# Minibinder substitutions against a bacterial nucleotidyltransferase domain-containing protein

The target is a nucleotidyltransferase domain-containing protein from bacteria.

Target sequence: MNRAEVVETLRQRLDGVLAVYLFGSVARGTAGPDSDVDLAVLVAGKAEPLALWDVAAGLAQQLGREVDLVDLRAASTVMQYQIITTGERLWALDAQAALYESFILSEKTALDTDRAGLLADIARTGRVYGEAARPPAAQPPHDHPDDHDDEHAPR

Starting binder: SEREMVRDAVRLSKELDLESMRRHFRKYRADIHRFVEAASEAGVDIDDIEQFIRAYYEAAELADFGDPEAGPYFIAYAEYAKKIGEAIERAAQ

Here is the predicted structure of the unmutated complex.
């Protein structure tokens, strides 16, 4: 995979790109020839999910592999943490990416503190959610990306 | 097929475990990508498509990571898959 071409395509097709990340099996070095390419972008403004999906489709044609393209701001704190700690930052415009990564690390620490009881209960009972006893933790993509991401209010 | 993906997602959402979720996404990854394209082409409500995409990414990545919080996202993914699948079929009539 040509990382420089991927970054160039993303920067040309999206406005306000601040950083590009590679994550998942390709970044971990566990990818086979048919594995997805998992990419994330940090953008200055709002990234529309279908616009990102269309860009990913173009990259998939370019690479001959399926591509997932995630808006880093819209991702849950757990996914954000995984991307920045196990992935590779392919490109950054300036220090804004590093500042946002510092925010993610802080949010993950708070999240882990809040989830300790839930995780202990799952370990004790052996159950993940069976039927939706409470609504999915669905937030509008941009309501709380910087706070708790109330994406499934595990608190 | 996309129909098989939807049926499997709905079935699994009733009694989840992490390994079953991982197998589902491994098996149906290409179908999920085609499903989103088909939904967009059929004019399905963009808010529903966006919720499906978000739920897909969260469920798939959290399951791969081994975080049990994949469960609520998988439930949402399955619910939107069913809703969108029905809308695609109506548009094809």
């Amino acid at each position: 995979m040509n990382r420089a071409e991927v970054v160039e395509t993303l920067r040309q097709r999206l406005d306000g790109v601040l950083a590009v990340y590679l994550f998942g099996s390709v970044a971990r070095g566990t990818a086979g020839p048919d594995s997805d390419v998992d990419l994330a972008v940090l953008v200055a403004g709002k990234a529309e999910p279908l616009a990102l999906w269309d860009v990913a489709a173009g990259l998939a044609q370019q690479l001959g592999r399926e591509v997932d393209l995630v808006d880093l701001r819209a991702a849950s704190t757990v996914m954000q943490y995984q991307i920045i700690t196990t992935g590779e930052r392919l490109w950054a415009l300036d220090a804004q990416a590093a500042l946002y990564e510092s925010f993610i690390l802080s949010e993950k620490t708070a999240l882990d503190t809040d989830r300790a009881g839930l995780l202990a209960d799952i370990a004790r009972t052996g159950r993940v959610y069976g039927e939706a006893a409470r609504p999915p933790a669905a937030q509008p993509p941009h309501d709380h990306p910087d706070d708790h991401d109330d994406e499934h209010a595990p608190r | 097929s996309e129909r098989e993906m939807v049926r499997d997602a709905v079935r699994l959402s009733k009694e989840l475990d992490l390994e079953s979720m991982r197998r589902h996404f491994r098996k149906y990854r290409a179908d999920i990508h085609r499903f989103v394209e088909a939904a967009s082409e059929a004019g399905v409500d963009i808010d529903d498509i966006e919720q499906f995409i978000r739920a897909y990414y969260e469920a798939a990545e959290l399951a791969d990571f081994g975080d049990p919080e994949a469960g609520p996202y998988f439930i949402a993914y399955a619910e939107y898959a069913k809703k969108i699948g029905e809308a695609i079929e109506r548009a094809a009539q």

Every structure and effect described here comes from computational prediction, not from measurement.

## The central helix and its surroundings

The first mutant combines Glu58→Leu and Phe65→Arg. In the starting binder, which is the initial baseline, Glu58 hydrogen-bonds to target Ser76 and rests against Met79, while Phe65 lies on target Gln82. The pair leaves a much weaker predicted binder, with no reliable placement on the target. Losing hydrogen bonds or aromatic packing could each be responsible.

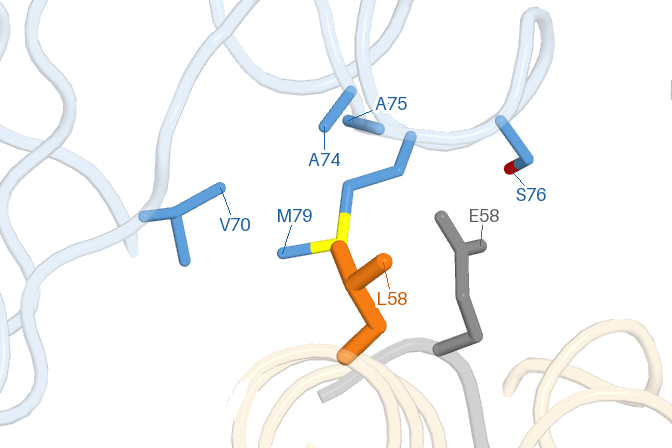
Glu58→Leu near target Ser76 and Met79, with the old side chain gray, the new one orange and target residues blue. Here and below, any dashes link polar atoms that lie close in one sampled model; the description keeps to bonds found in a majority of the models.

Tyr56→Arg and Tyr73→Lys replace binder tyrosines that respectively hydrogen-bond to target Asp68 and graze target Ser76. Together they are predicted to strongly disfavor binding. The bound arrangement becomes uncertain, and neither substitution can be singled out.

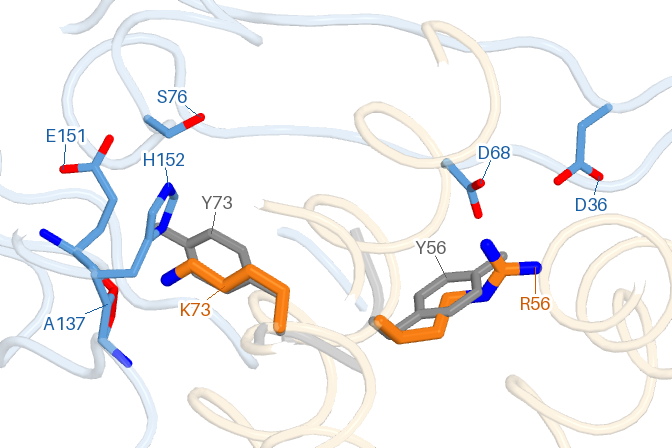
Tyr56→Arg and Tyr73→Lys overlaid on the baseline pose, with target Asp36, Asp68 and Ser76.

Val36→Ile adds a carbon to a binder side chain that sits against target Trp53. In terms of predicted binding, this is a large step backward from the baseline. No dependable complex emerges, though the result suggests little spare room at this position.

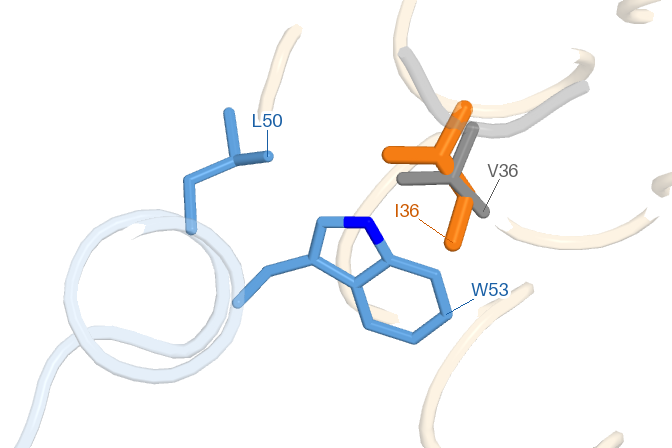
Val36→Ile overlaid on the baseline pose, beside target Leu50 and Trp53.

Glu15→Leu alters a binder loop residue with no lasting target contact, while Glu58→Met replaces the partner of target Ser76. The result is a weaker predicted binder whose position on the target is unclear. Methionine cannot reproduce the carboxylate's hydrogen bonds, but the loop substitution may also contribute.

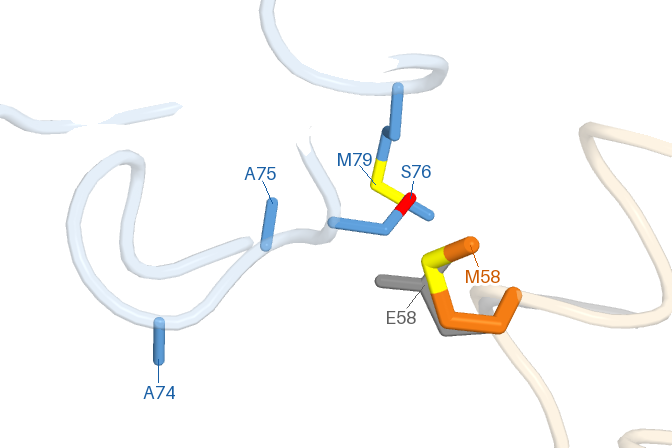
Glu58→Met overlaid on the baseline pose, near target Ser76 and Met79.

Asp67→Glu lengthens a binder loop residue that forms a salt bridge with target Arg115. The substitution strongly favors modelled binding, and this mutant becomes the baseline. Glu67 gives up the salt bridge to lie against target Val78 and hydrogen-bond to Gln82. The binder shifts, bringing its Leu62, Phe65 and Pro72 onto target Met79, Phe23 and Pro135, respectively. The extra reach probably lets this whole region seat better.

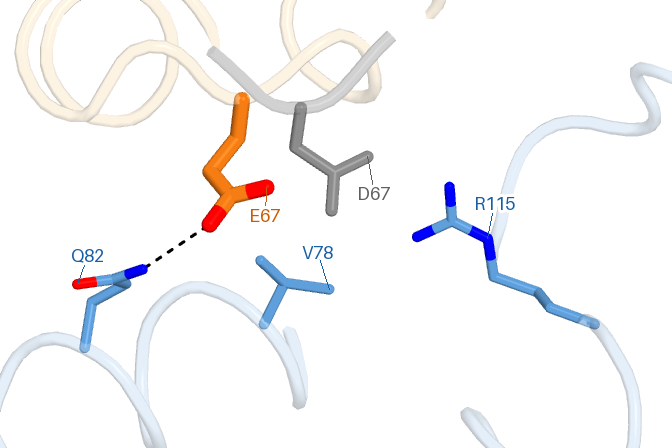
Asp67→Glu with target Val78, Gln82 and Arg115.

## Around target Pro49 and Trp53

The next mutant carries Glu50→Lys and Glu58→Asp. Binder Glu50 touches target Pro49 near the similarly charged Glu48, and Glu58 still meets target Ser76 and Met79. For predicted binding, the pair is a major step back. Lys50 keeps the Pro49 contact without forming a salt bridge, while Asp58 keeps the Ser76 hydrogen bonds but loses Met79. That lost packing may matter, although the lysine's effect cannot be separated from it.

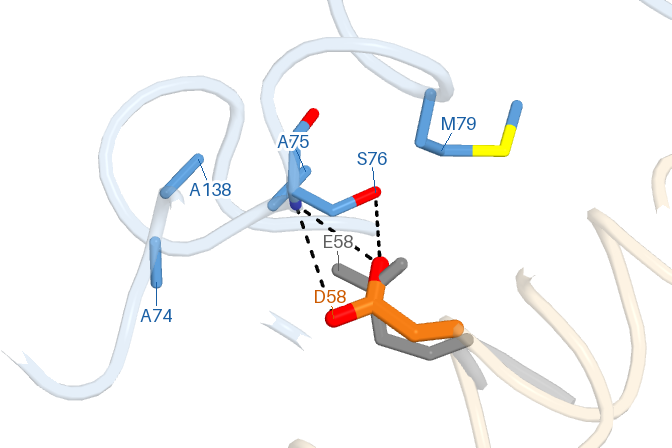
Glu58→Asp beside target Ser76 and Met79.

Val36→Glu puts a charge where the binder meets target Trp53, and Arg54→Val removes a glancing contact with target Gln139. These substitutions leave a far weaker binder in the prediction, with no trustworthy bound structure. Burying a carboxylate against tryptophan is a plausible cost, but Val54 could share the blame.

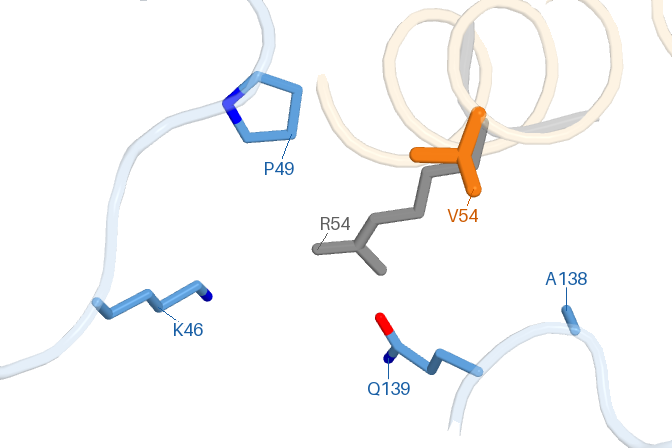
Arg54→Val overlaid on the baseline pose, with target Pro49, Ala138 and Gln139.

Glu50→Gln neutralizes the binder side chain that lies on target Pro49 near Glu48. It is predicted to favor binding and is carried forward. Gln50 hydrogen-bonds to target Glu48 and the Leu50 backbone, and nestles against Pro49 and Leu50. An amide can both donate and accept hydrogen bonds, so it likely turns a repulsive neighbor into a partner with little change in size.

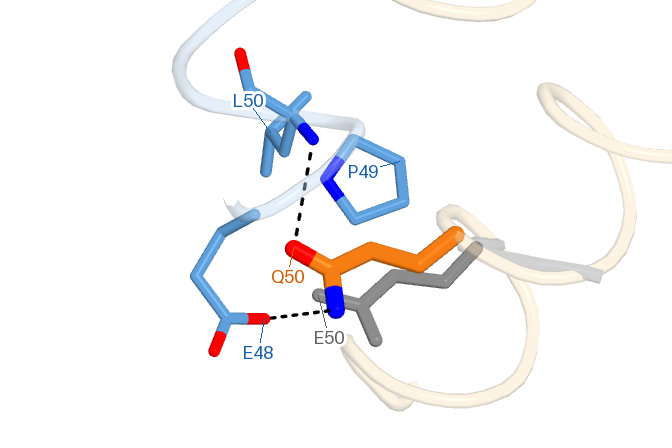
Glu50→Gln with target Glu48, Pro49 and Leu50.

Ile53→Leu moves the branch point of a binder residue touching target Pro49, Leu50 and Trp53. Computed binding falls far behind the baseline. Leu53 touches the same residues, but the binder shifts and its Tyr57 loses both packing and a backbone hydrogen bond with target Leu69. Isoleucine's shape may therefore help position the next turn of the helix.

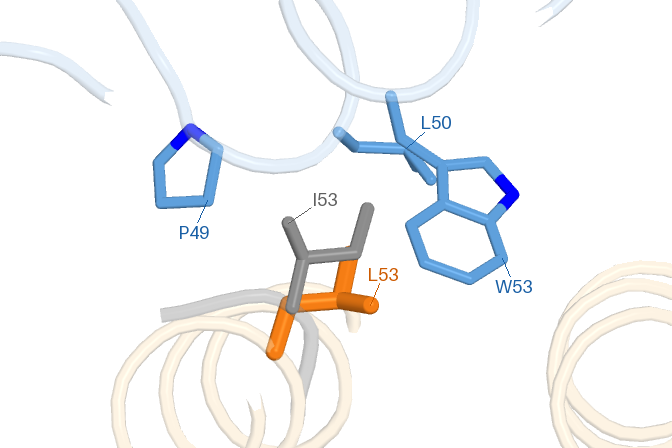
Ile53→Leu against target Pro49, Leu50 and Trp53.

## The acidic patch and the surface near target Met79

Arg54→Leu comes with Glu61→His. Binder Arg54 only brushes target Pro49, Ala74 and Ala138, while Glu61 rests on target Phe23 and Met79, close to the acidic Asp38 and Asp68. The pair yields a stronger predicted binder, and both substitutions enter the baseline. In a shifted pose, Leu54 sits on Pro49, and His61 keeps the old packing, adds contact with both aspartates and hydrogen-bonds to Asp68. Relief of charge repulsion and added nonpolar contact are both plausible contributors.

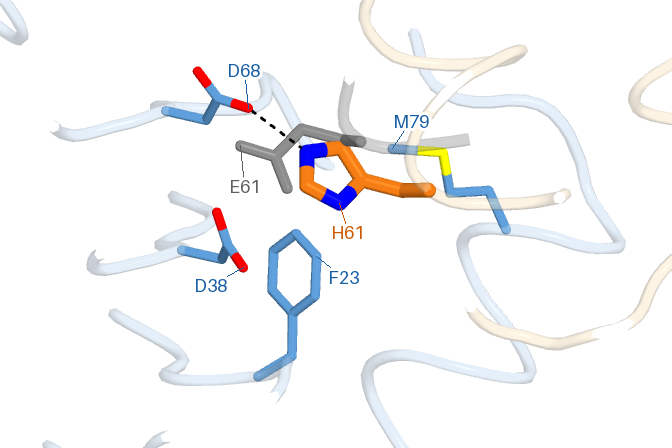
Glu61→His among target Phe23, Asp38, Asp68 and Met79.

Phe65→Tyr adds a hydroxyl to the binder ring that contacts target Phe23 and Gln82. Its predicted influence on binding is about neutral, so Phe65 stays. Tyr65 retains only Gln82, and binder His33 and Tyr56 lose hydrogen bonds to target Asp68 as the pose moves. The contacts do not explain why this costs so little.

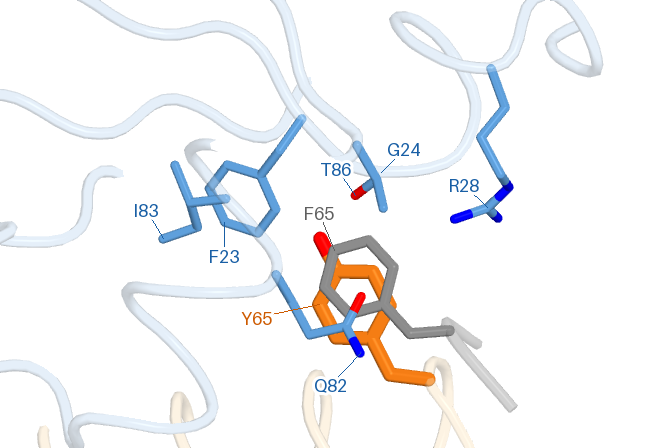
Phe65→Tyr with target Phe23, Arg28 and Gln82.

Glu58→Tyr places a ring where the binder hydrogen-bonds to target Ser76 and touches Met79. In modelled binding, it is a step backward. Tyr58 bonds instead to the backbone of target Ala74 and Ala75 and contacts Met79 and Val128. The binder moves, and its Glu69 trades a salt bridge with target Arg115 for a hydrogen bond to Ser76. The new contacts apparently fail to repay those displaced.

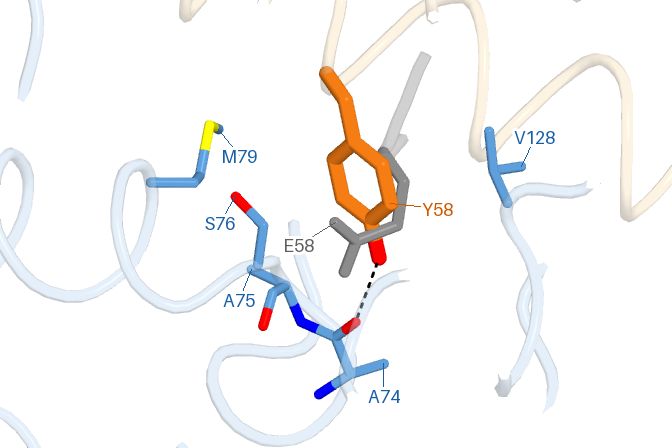
Glu58→Tyr with target Ala74, Ala75, Ser76, Met79 and Val128.

Leu62→Glu introduces an acid where the binder covers target Val78 and Met79. It leaves a binder that is expected to be weaker. Glu62 keeps Val78 and gains a hydrogen bond to target Ser76 but loses Met79, suggesting that this nonpolar surface is better served by leucine.

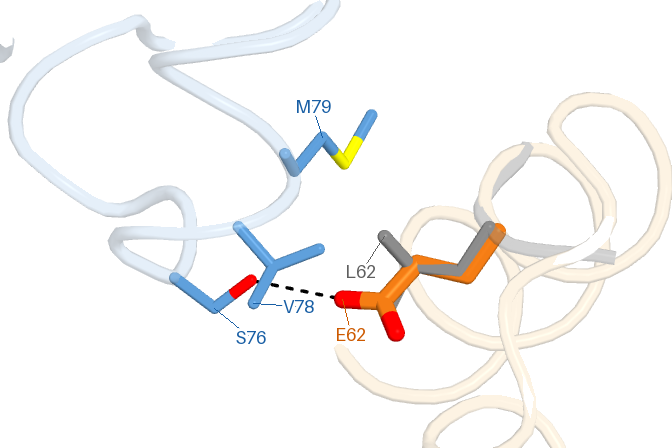
Leu62→Glu near target Ser76, Val78 and Met79.

Ala60→Lys extends a binder residue that has no consistent target contact. The substitution favors predicted binding and joins the baseline. Lys60 forms salt bridges with target Asp36 and Asp68. As the pose adjusts, binder His33 and Tyr56 lose their hydrogen bonds to Asp68, and binder Arg29 loses a salt bridge with target Asp38. The new charge pairing seems to outweigh these losses.

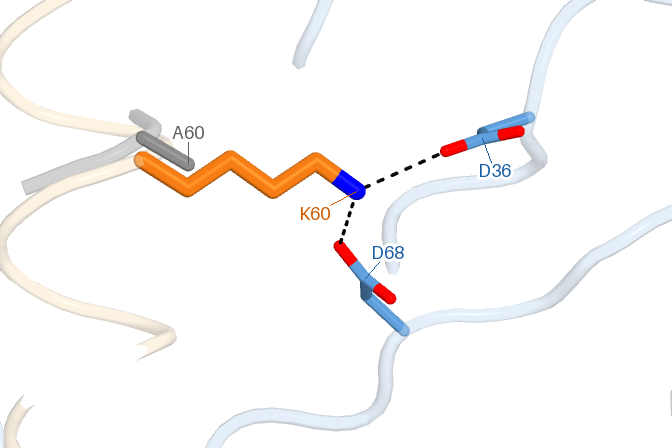
Ala60→Lys with target Asp36 and Asp68.

## The edge near target Leu50

Gln50→Asn shortens the binder amide that engages target Glu48, Pro49 and Leu50, while Asp64→Gly removes a binder side chain that now has no regular target partner. In terms of predicted binding, the pair is neither a gain nor a loss, and the baseline stands. Asn50 keeps Pro49 and the Leu50 backbone bond but loses the Glu48 bond and Leu50 packing. A shift brings binder Ile46 against target Glu48, which may compensate.

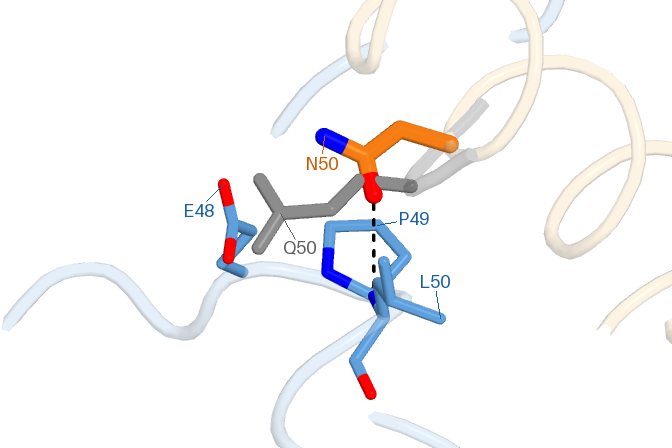
Gln50→Asn beside target Glu48, Pro49 and Leu50.

Val36→Phe and Ile53→Leu change two binder residues that touch target Trp53, with Ile53 also meeting Pro49 and Leu50. They leave a weaker predicted binder. Phe36 reaches target Leu50 as well as Trp53, while Leu53 loses Leu50. In the altered pose, binder Arg29 loses its salt bridge with target Asp68, and Gln50 its bond to target Glu48. Reshaping this cluster probably disturbs the fit elsewhere, though neither substitution is isolated here.

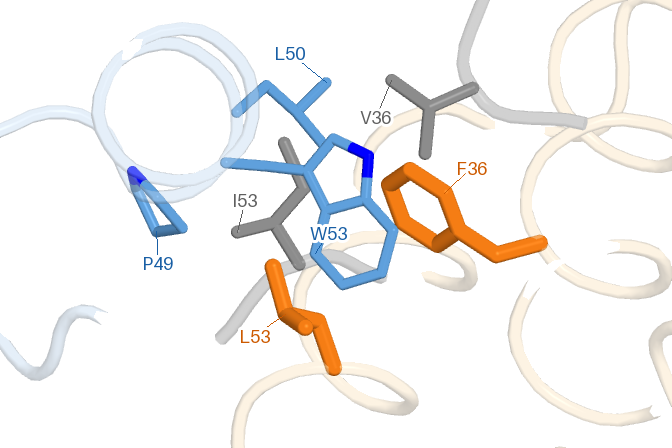
Val36→Phe and Ile53→Leu with target Pro49, Leu50 and Trp53.

## The whole interface

The best design carries Glu50→Gln, Arg54→Leu, Ala60→Lys, Glu61→His and Asp67→Glu. Its interface is modelled with confidence, and its predicted binding is far better than that of the start.

Final binder: SEREMVRDAVRLSKELDLESMRRHFRKYRADIHRFVEAASEAGVDIDDIQQFILAYYEAKHLADFGEPEAGPYFIAYAEYAKKIGEAIERAAQ

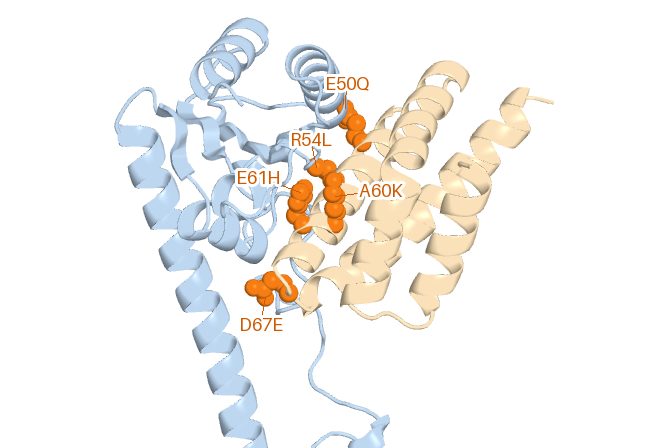
The final complex, with the target pale blue, the binder pale orange and side chains that differ from the start as orange spheres.

Against target Pro49, Leu50 and Trp53, the predictions favor closely fitted nonpolar side chains: valine at binder position 36 and isoleucine at 53, where even conservative substitutions fare badly. Beside them, position 50 suits a neutral amide. Binder Tyr57 links target Trp53 to the strand around Leu69, though it is never varied.

At target Asp36, Asp38 and Asp68, the predictions favor positive charges and hydrogen-bond donors, supplied by binder Arg29, Lys60 and His61. Only Lys60 is tested alone, and His61 shares its gain with Leu54.

From target Ser76 to Gln82, they favor glutamate at binder positions 58 and 67, long enough to combine packing with hydrogen bonding, along with leucine at 62 and either phenylalanine or tyrosine at 65. The changes to avoid are extra bulk or altered branching beside target Trp53, an acid at binder position 62, and replacement of binder Glu58.